Engineer: What is the target?

Analyst: A DUF4926 domain-containing protein from Chloroflexales, possibly just one domain of it. The site spans several strands and their neighboring loops, mixing charged and nonpolar side chains.

Engineer: The target sequence is: MNVEDMLPKYRHGDRVRIDPSVETLPALPSYQGVIIEAIPSHAEQRMGYNLQIDGDIRQARRWFFYEDQLTLVSS

The starting antibody Fv is: VH: QVQLQESGPGLVAPSQSLSITCTVSGFSLTSKGVNWVRQPPGKGLEWLGMITHDGNTNYNSALKSRLSISKDNSKSQVFLKMNSLHTDDTARYYCARYHGLQMDYWGQGTTLTVSS VL: DIVLTQSPASLSASVGETVTITCRASGNINKILAWYQQKQGKSPQLLVYYADQLEDGVPSRFSGSGSGTQYSLKINSLQPDDFGSYYCQHDYGLPLTFGGGTKLEIK

Modelled complex:
Amino acid sequence: MNVEDMLPKYRHGDRVRIDPSVETLPALPSYQGVIIEAIPSHAEQRMGYNLQIDGDIRQARRWFFYEDQLTLVSS
Amino acid sequence: QVQLQESGPGLVAPSQSLSITCTVSGFSLTSKGVNWVRQPPGKGLEWLGMITHDGNTNYNSALKSRLSISKDNSKSQVFLKMNSLHTDDTARYYCARYHGLQMDYWGQGTTLTVSS
Amino acid sequence: DIVLTQSPASLSASVGETVTITCRASGNINKILAWYQQKQGKSPQLLVYYADQLEDGVPSRFSGSGSGTQYSLKINSLQPDDFGSYYCQHDYGLPLTFGGGTKLEIK
């Protein structure tokens, strides 16, 4: 399966929750954030996303998660 | 804390096979893929291939016929096998964690010398 | 396969100078490009991902930019610790490829 068969489940502006079992370094300031951009991973054959995480004082920082690590909170 | 460490034979004769083991800690091989990258002395980085979280493999096109990557999730080990070694295969071999479309943690590498 | 062409291949500069290294892709890679630093005798370390996002802990004097086929890494106010080799890498499709590298040496 290649990337052109993958459709993103989430769109820019969607609010999502990160699976609390996901390990990050540094630790997440929150387990909620907003989808900035969908970025498919050809190698992992998974949709991924750059997020802005609630409470992160570095406003330009993006955090990457795969689609299966996220659940929708609101559109 | 994420760590990767390569271990290999050091010196191998031409035409023989190479086996290198990457032992990982601080993450699960069922969650993240692992890349193999080599660097000949004084030269740049060359991607060899990877194994994904679910066990699929992808290889450098030029080396595909000689490479095999596998893993043992329960032992936290990834294996690189390369057949029909040439002196050109002399290099430092790295494993690196695949996350977020990049290689975020690298092992220190292990040197392979292919010589008679 | 997507080929990444880095320039220059080598560069001499003094502490305090600003330098720019470029990476050109043979096809559009949609900002799916990372930059790595390799100091002499050490493993590569991730500096920049998604073309312009700094990895945590990387000094703000580093910045990445670009889109499409043209990408750059800029290092402001060079420090002694910045000398070494720099590589770009794409992951827009398989296989993954690295650029040929840029060696940054003290003048």

Analyst: Numbering is sequential along each chain. Binder residues are marked VH or VL; all others are the target's. Every structure and binding outcome here is computed, not measured.

Engineer: VH His53 hydrogen-bonds to Glu44 and rests against Arg46. What happens to affinity with H53R?

Analyst: Predicted affinity rises, making this candidate the parent sequence. The arginine forms a salt bridge with Asp68 and contacts Tyr66, while VH Asp54 pairs with Arg46. Those charge pairs probably outweigh placing two arginines close together.

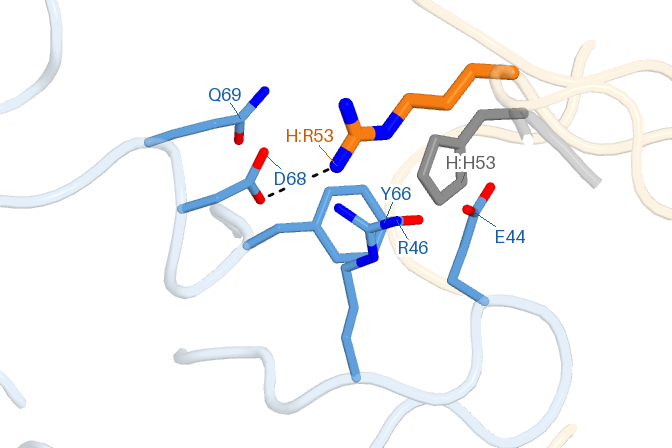
VH H53R near Glu44, Arg46, Tyr66 and Asp68, with the old side chain gray, the new one orange and target residues blue. In every panel, a dashed line is a polar contact in that particular model; the text counts only contacts that most of the models share.

Engineer: VL Gly93 grazes His42. How does binding shift, if at all, with G93S?

Analyst: Predicted binding hardly shifts, so the parent stays. Serine meets His42 more fully, apparently adding little.

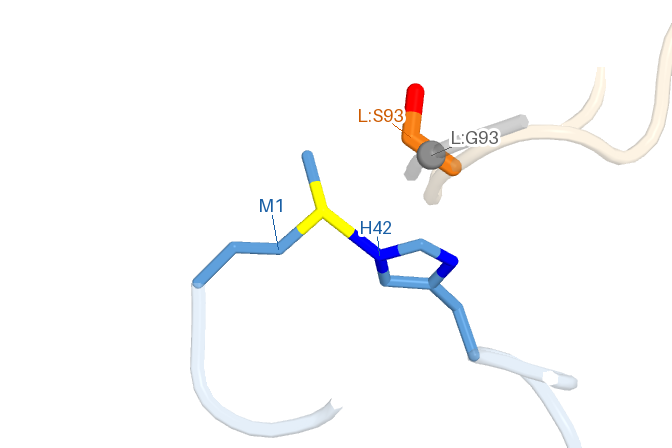
VL G93S beside His42.

Engineer: VH Gly100 only brushes Phe64. Is G100N expected to enhance or reduce affinity?

Analyst: It is expected to enhance it, and is kept. Asparagine lies against Phe64 and hydrogen-bonds to its backbone. Supplying a polar partner where glycine has no side chain likely offsets losses elsewhere, including VH Leu101's contact with Ile39.

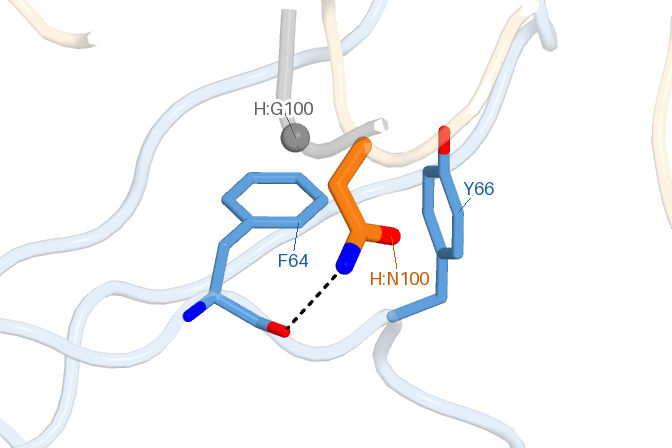
VH G100N with Phe64 and Tyr66.

Engineer: VH Asp54 pairs with Arg46 but sits near the like-charged Glu44, and VH Tyr98 leans on Ala43 and Glu44. Is D54N/Y98H likely to make the binder stickier?

Analyst: Yes, likely stickier, and both carry forward. Neither new residue makes firm contact, but VH Asn100's backbone bonds to Tyr66 and VH Leu101 regains Ile39. Less repulsion or less crowding around Glu44 could explain it; the changes aren't separated here.

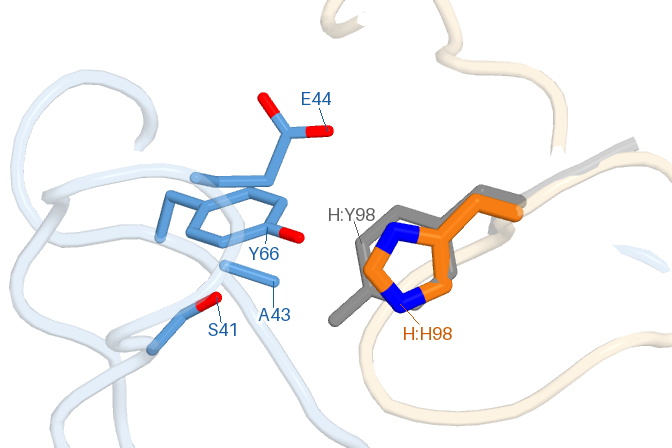
VH Y98H near Ser41, Ala43, Glu44 and Tyr66.

Engineer: VH Met50 contacts Ala43, VL Asn30 has no steady partner, and VL Gly93 skims His42. What happens with VH M50I plus VL N30R/G93S?

Analyst: Modelled affinity rises, giving a new parent. Isoleucine keeps Ala43, arginine forms a salt bridge with Glu37, and serine still skims His42. Hydrogen bonds appear from VH Gly33's backbone to Glu44, VH Asn58 to Ala43's backbone, and VL Tyr50 to Asn50. The salt bridge plausibly helps, though no change can take sole credit.

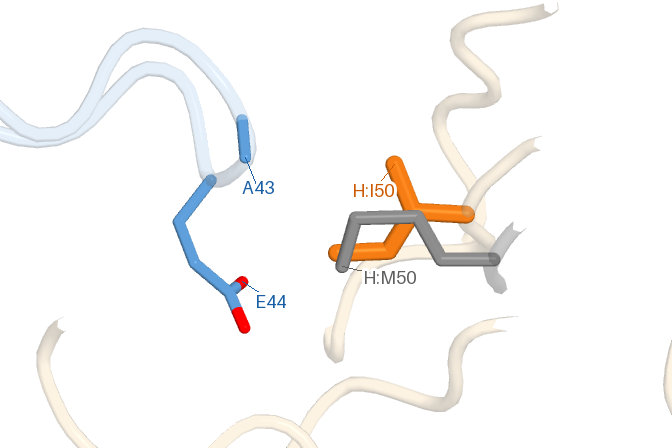
VH M50I beside Ala43 and Glu44.

Engineer: VH Thr52 touches Glu44, VH Asn100 engages Phe64 and Tyr66, and VL Tyr92 grazes His42. How does binding shift with VH T52S/N100K plus VL Y92W?

Analyst: It shifts sharply downward in the prediction, so the parent stands. Serine and tryptophan keep similar contacts, but lysine holds only Phe64. The parent's hydrogen bond from VH His98 to Glu44 disappears, as does the Glu37 salt bridge. These losses probably matter, whichever change causes them.

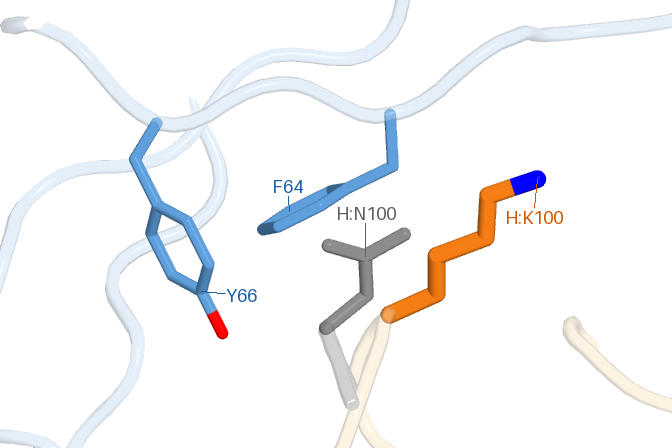
VH N100K with Phe64 and Tyr66.

Engineer: VL Ile32 sits against Ile39. Should I32E enhance or reduce affinity?

Analyst: It is expected to reduce it, and is dropped. Glutamate still reaches Ile39, but a charge probably suits that hydrocarbon surface poorly. Hydrogen bonds to Ala43, Glu44 and Asn50 also go.

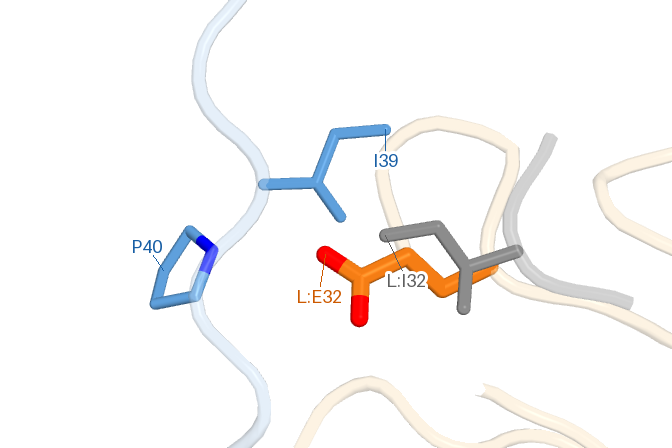
VL I32E beside Ile39 and Pro40.

Engineer: VH Ser31 brushes Arg46, and VH His98 bonds to Glu44. Is S31D/H98Y likely to be stickier?

Analyst: No, likely far less sticky, so neither stays. Aspartate finds no steady partner. Tyrosine bonds to Ser41 and covers Ala43 and Glu44, but the histidine's bond goes, and VH Ile50 and VH Asn58 lose Ala43. The larger ring may crowd this loop, though the aspartate could share the blame.

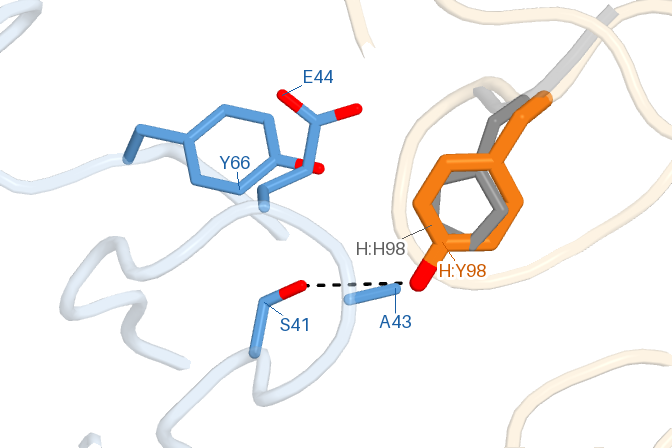
VH H98Y near Ser41, Ala43, Glu44 and Tyr66.

Engineer: VL Tyr50 hydrogen-bonds to Glu37 and Asn50 and lies along Arg62. What does Y50L do to affinity?

Analyst: Computed affinity falls, and tyrosine stays. Leucine only grazes Asn50 and Phe64. This polar patch seems to want both the hydroxyl and the ring's reach.

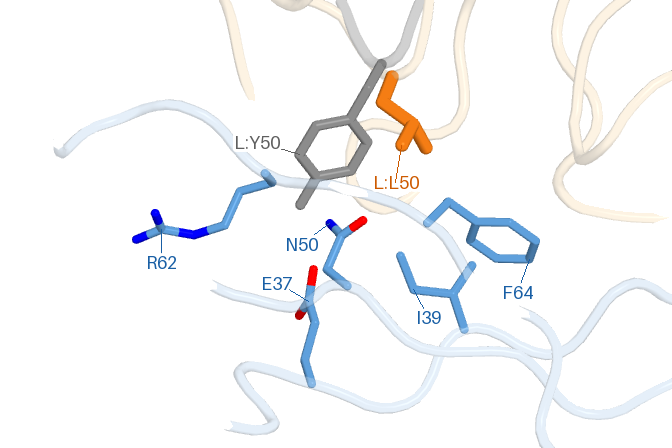
VL Y50L among Glu37, Asn50, Arg62 and Phe64.

Engineer: VH Thr52 rests on Glu44. Does binding shift with T52E?

Analyst: Predicted binding drops steeply, and the parent is retained. The complex can't be placed reliably, so new contacts are unknown. Repulsion between the two glutamates is a reasonable guess.

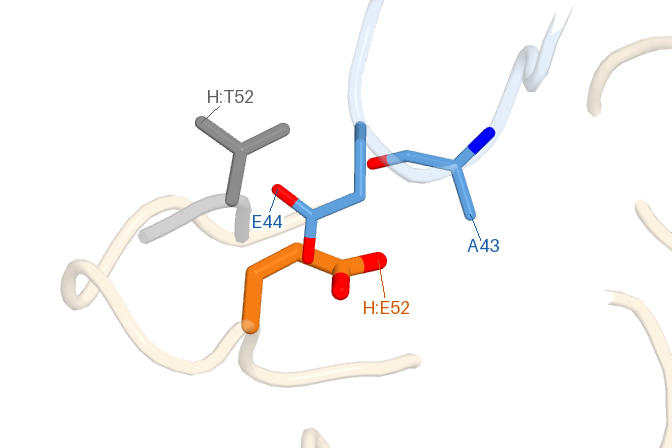
VH T52E near Ala43 and Glu44.

Engineer: VH Ile50 meets Ala43, VH Leu101 spans Ile39, Ser41 and Phe64, and VL Tyr92 skims His42. Is VH I50L/L101S plus VL Y92Q enhancing or reducing?

Analyst: It is expected to be strongly reducing, and is discarded. Again the binding geometry is uncertain. Trading leucine for a small polar serine could uncover the nonpolar patch, but the other changes may contribute.

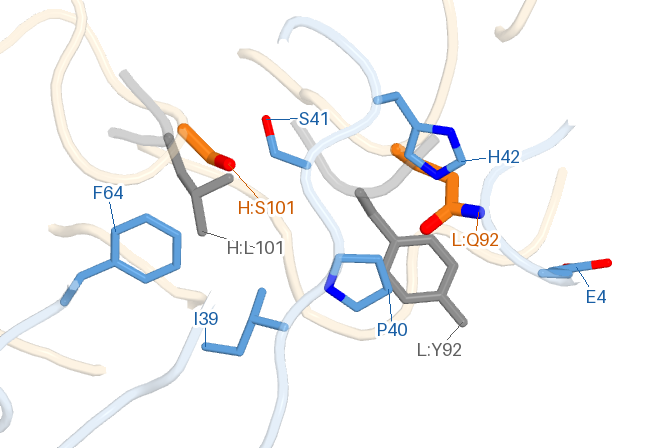
VH L101S and VL Y92Q near Ile39, Ser41, His42 and Phe64.

Engineer: VH Thr52 contacts Glu44, VL Arg30 pairs with Glu37, and VL Asp56 brushes Leu25 and Pro26. Is VH T52M plus VL R30F/D56E likely stickier?

Analyst: No, likely much less sticky, so the parent remains. Methionine contacts Ala43 and Gln45 instead, phenylalanine has no stable partner, and glutamate grazes Pro26. Losing the salt bridge and the bonds from VH Asn58 and VH His98 probably contributes.

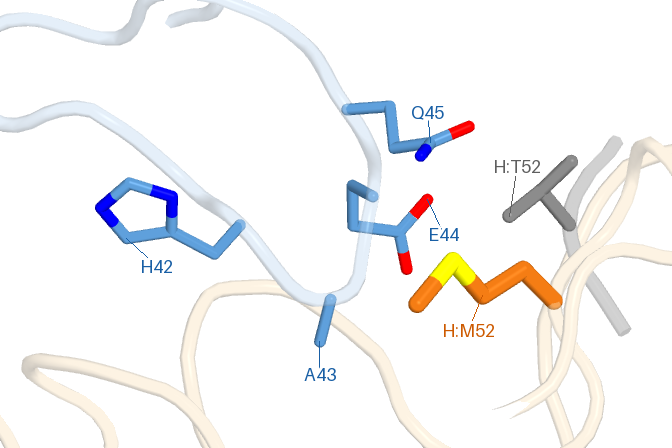
VH T52M beside Ala43, Glu44 and Gln45.

Engineer: VH Leu101 covers Ile39, Ser41 and Phe64. What happens with L101Q alone?

Analyst: Predicted affinity falls a long way, and leucine stays. Glutamine keeps only Phe64, and contacts with Ala43 and Glu44 are lost elsewhere. Leucine's branched, nonpolar side chain probably fills this patch and steadies the neighboring contacts.

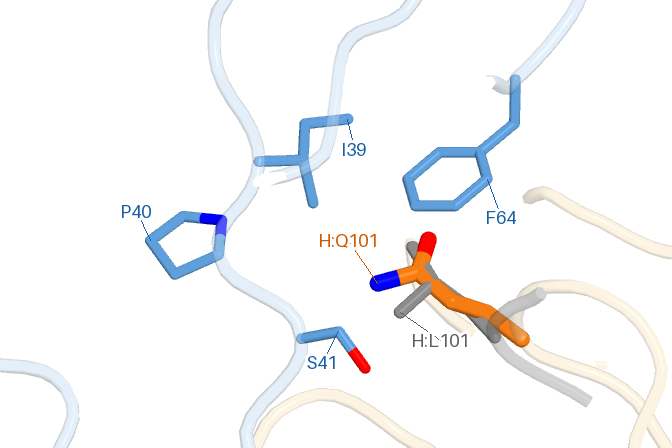
VH L101Q among Ile39, Ser41 and Phe64.

Engineer: VH Asn56 lightly contacts Gln45. How does N56T shift binding?

Analyst: Modelled binding is about the same, leaving the parent unchanged. Threonine is just as marginal against Gln45, suggesting a peripheral position.

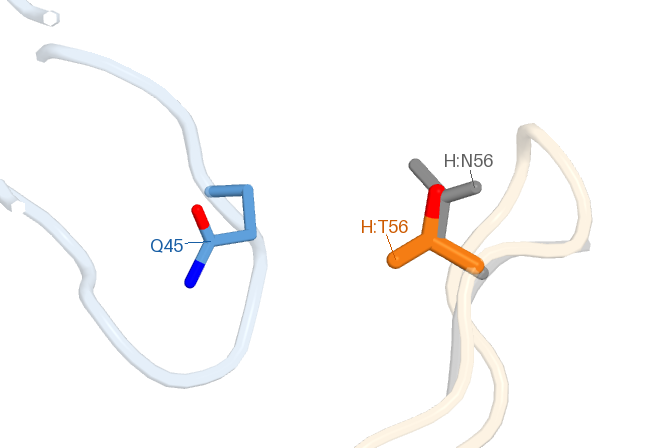
VH N56T beside Gln45.

Engineer: VH Ile50 touches Ala43, VH Leu101 spans Ile39, Ser41 and Phe64, and VL Ile32 adjoins Ile39. Is VH I50L/L101P plus VL I32Y enhancing or reducing?

Analyst: It is expected to reduce affinity greatly, and isn't kept. The binder moves: leucine retains Ala43, proline holds only Ile39, and tyrosine meets Pro40 and His42. VH Arg53 gains a salt bridge with Glu44, but that apparently can't compensate for lost Phe64 contact and the bonds from VH Gly33 and VH Asn58.

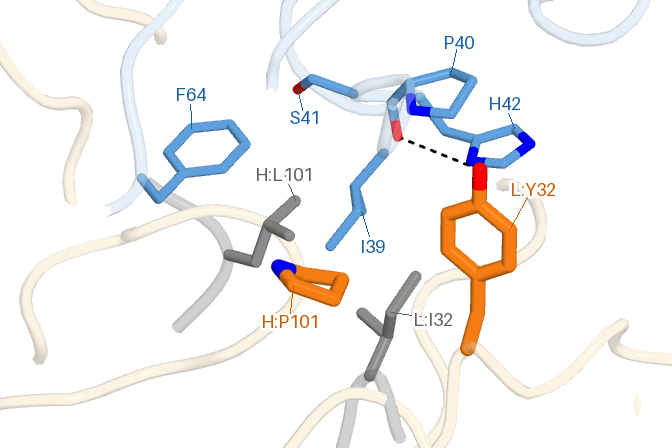
VH L101P and VL I32Y near Ile39, Pro40, His42 and Phe64.

Engineer: VL Leu94 nestles against His42 and Ala43. Is L94P likely to be stickier?

Analyst: No, likely far less sticky, so the parent holds. Proline keeps both contacts, so they don't explain the drop. Its rigid backbone may disturb the fit nearby, since VH Gly33 loses Glu44, and VH Ile50 and VH Asn58 lose Ala43.

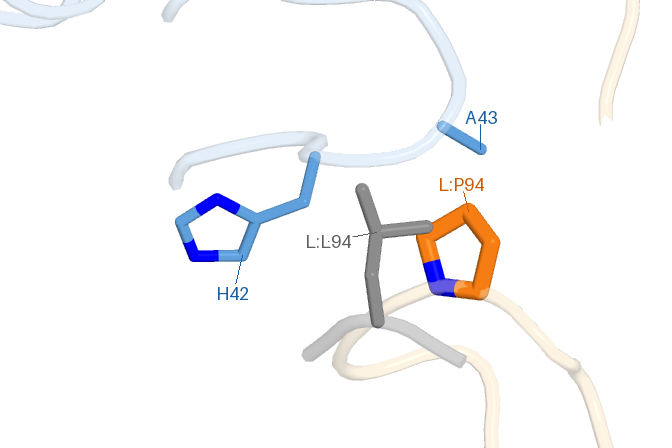
VL L94P against His42 and Ala43.

Engineer: Which design is best overall?

Analyst: The one carrying VH M50I/H53R/D54N/Y98H/G100N and VL N30R/G93S. It is predicted to bind far better than the start, with a confidently modelled interface.

Its sequence is: VH: QVQLQESGPGLVAPSQSLSITCTVSGFSLTSKGVNWVRQPPGKGLEWLGIITRNGNTNYNSALKSRLSISKDNSKSQVFLKMNSLHTDDTARYYCARHHNLQMDYWGQGTTLTVSS VL: DIVLTQSPASLSASVGETVTITCRASGNIRKILAWYQQKQGKSPQLLVYYADQLEDGVPSRFSGSGSGTQYSLKINSLQPDDFGSYYCQHDYSLPLTFGGGTKLEIK

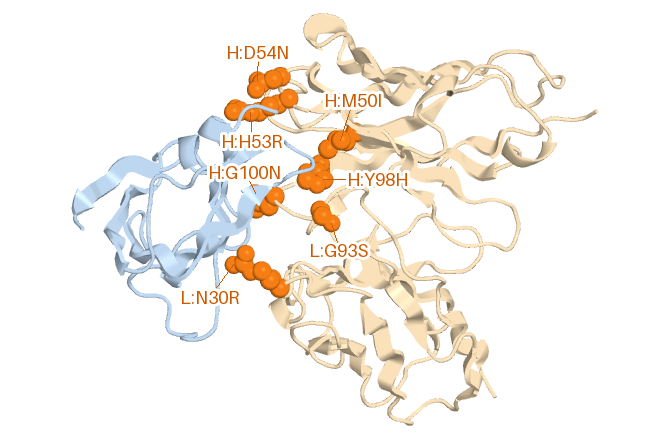
The final complex, target pale blue and binder pale orange, with side chains that differ from the start as orange spheres.

Engineer: What does this target want from a binder?

Analyst: The predictions favor nonpolar cover for Ile39 and Phe64, from VH Leu101 and VL Ile32, and for Ala43, from VH Ile50, VL Leu94 and VL Leu96. They favor uncharged partners around Glu44, namely VH Gly33, VH Thr52 and VH His98, with VH Asn58 bonding to Ala43's backbone. Arginines at VH 53 and VL 30 complement Asp68 and Glu37, VH Asn100 engages Phe64 and Tyr66, and VL Tyr50 links Glu37 and Asn50.

They disfavor an acid beside Glu44, polar or charged replacements against Ile39, leucine at VL 50 and proline at VL 94. Keeping the hydrogen bonds around Ala43 and Glu44 appears more valuable than adding light contacts at the rim.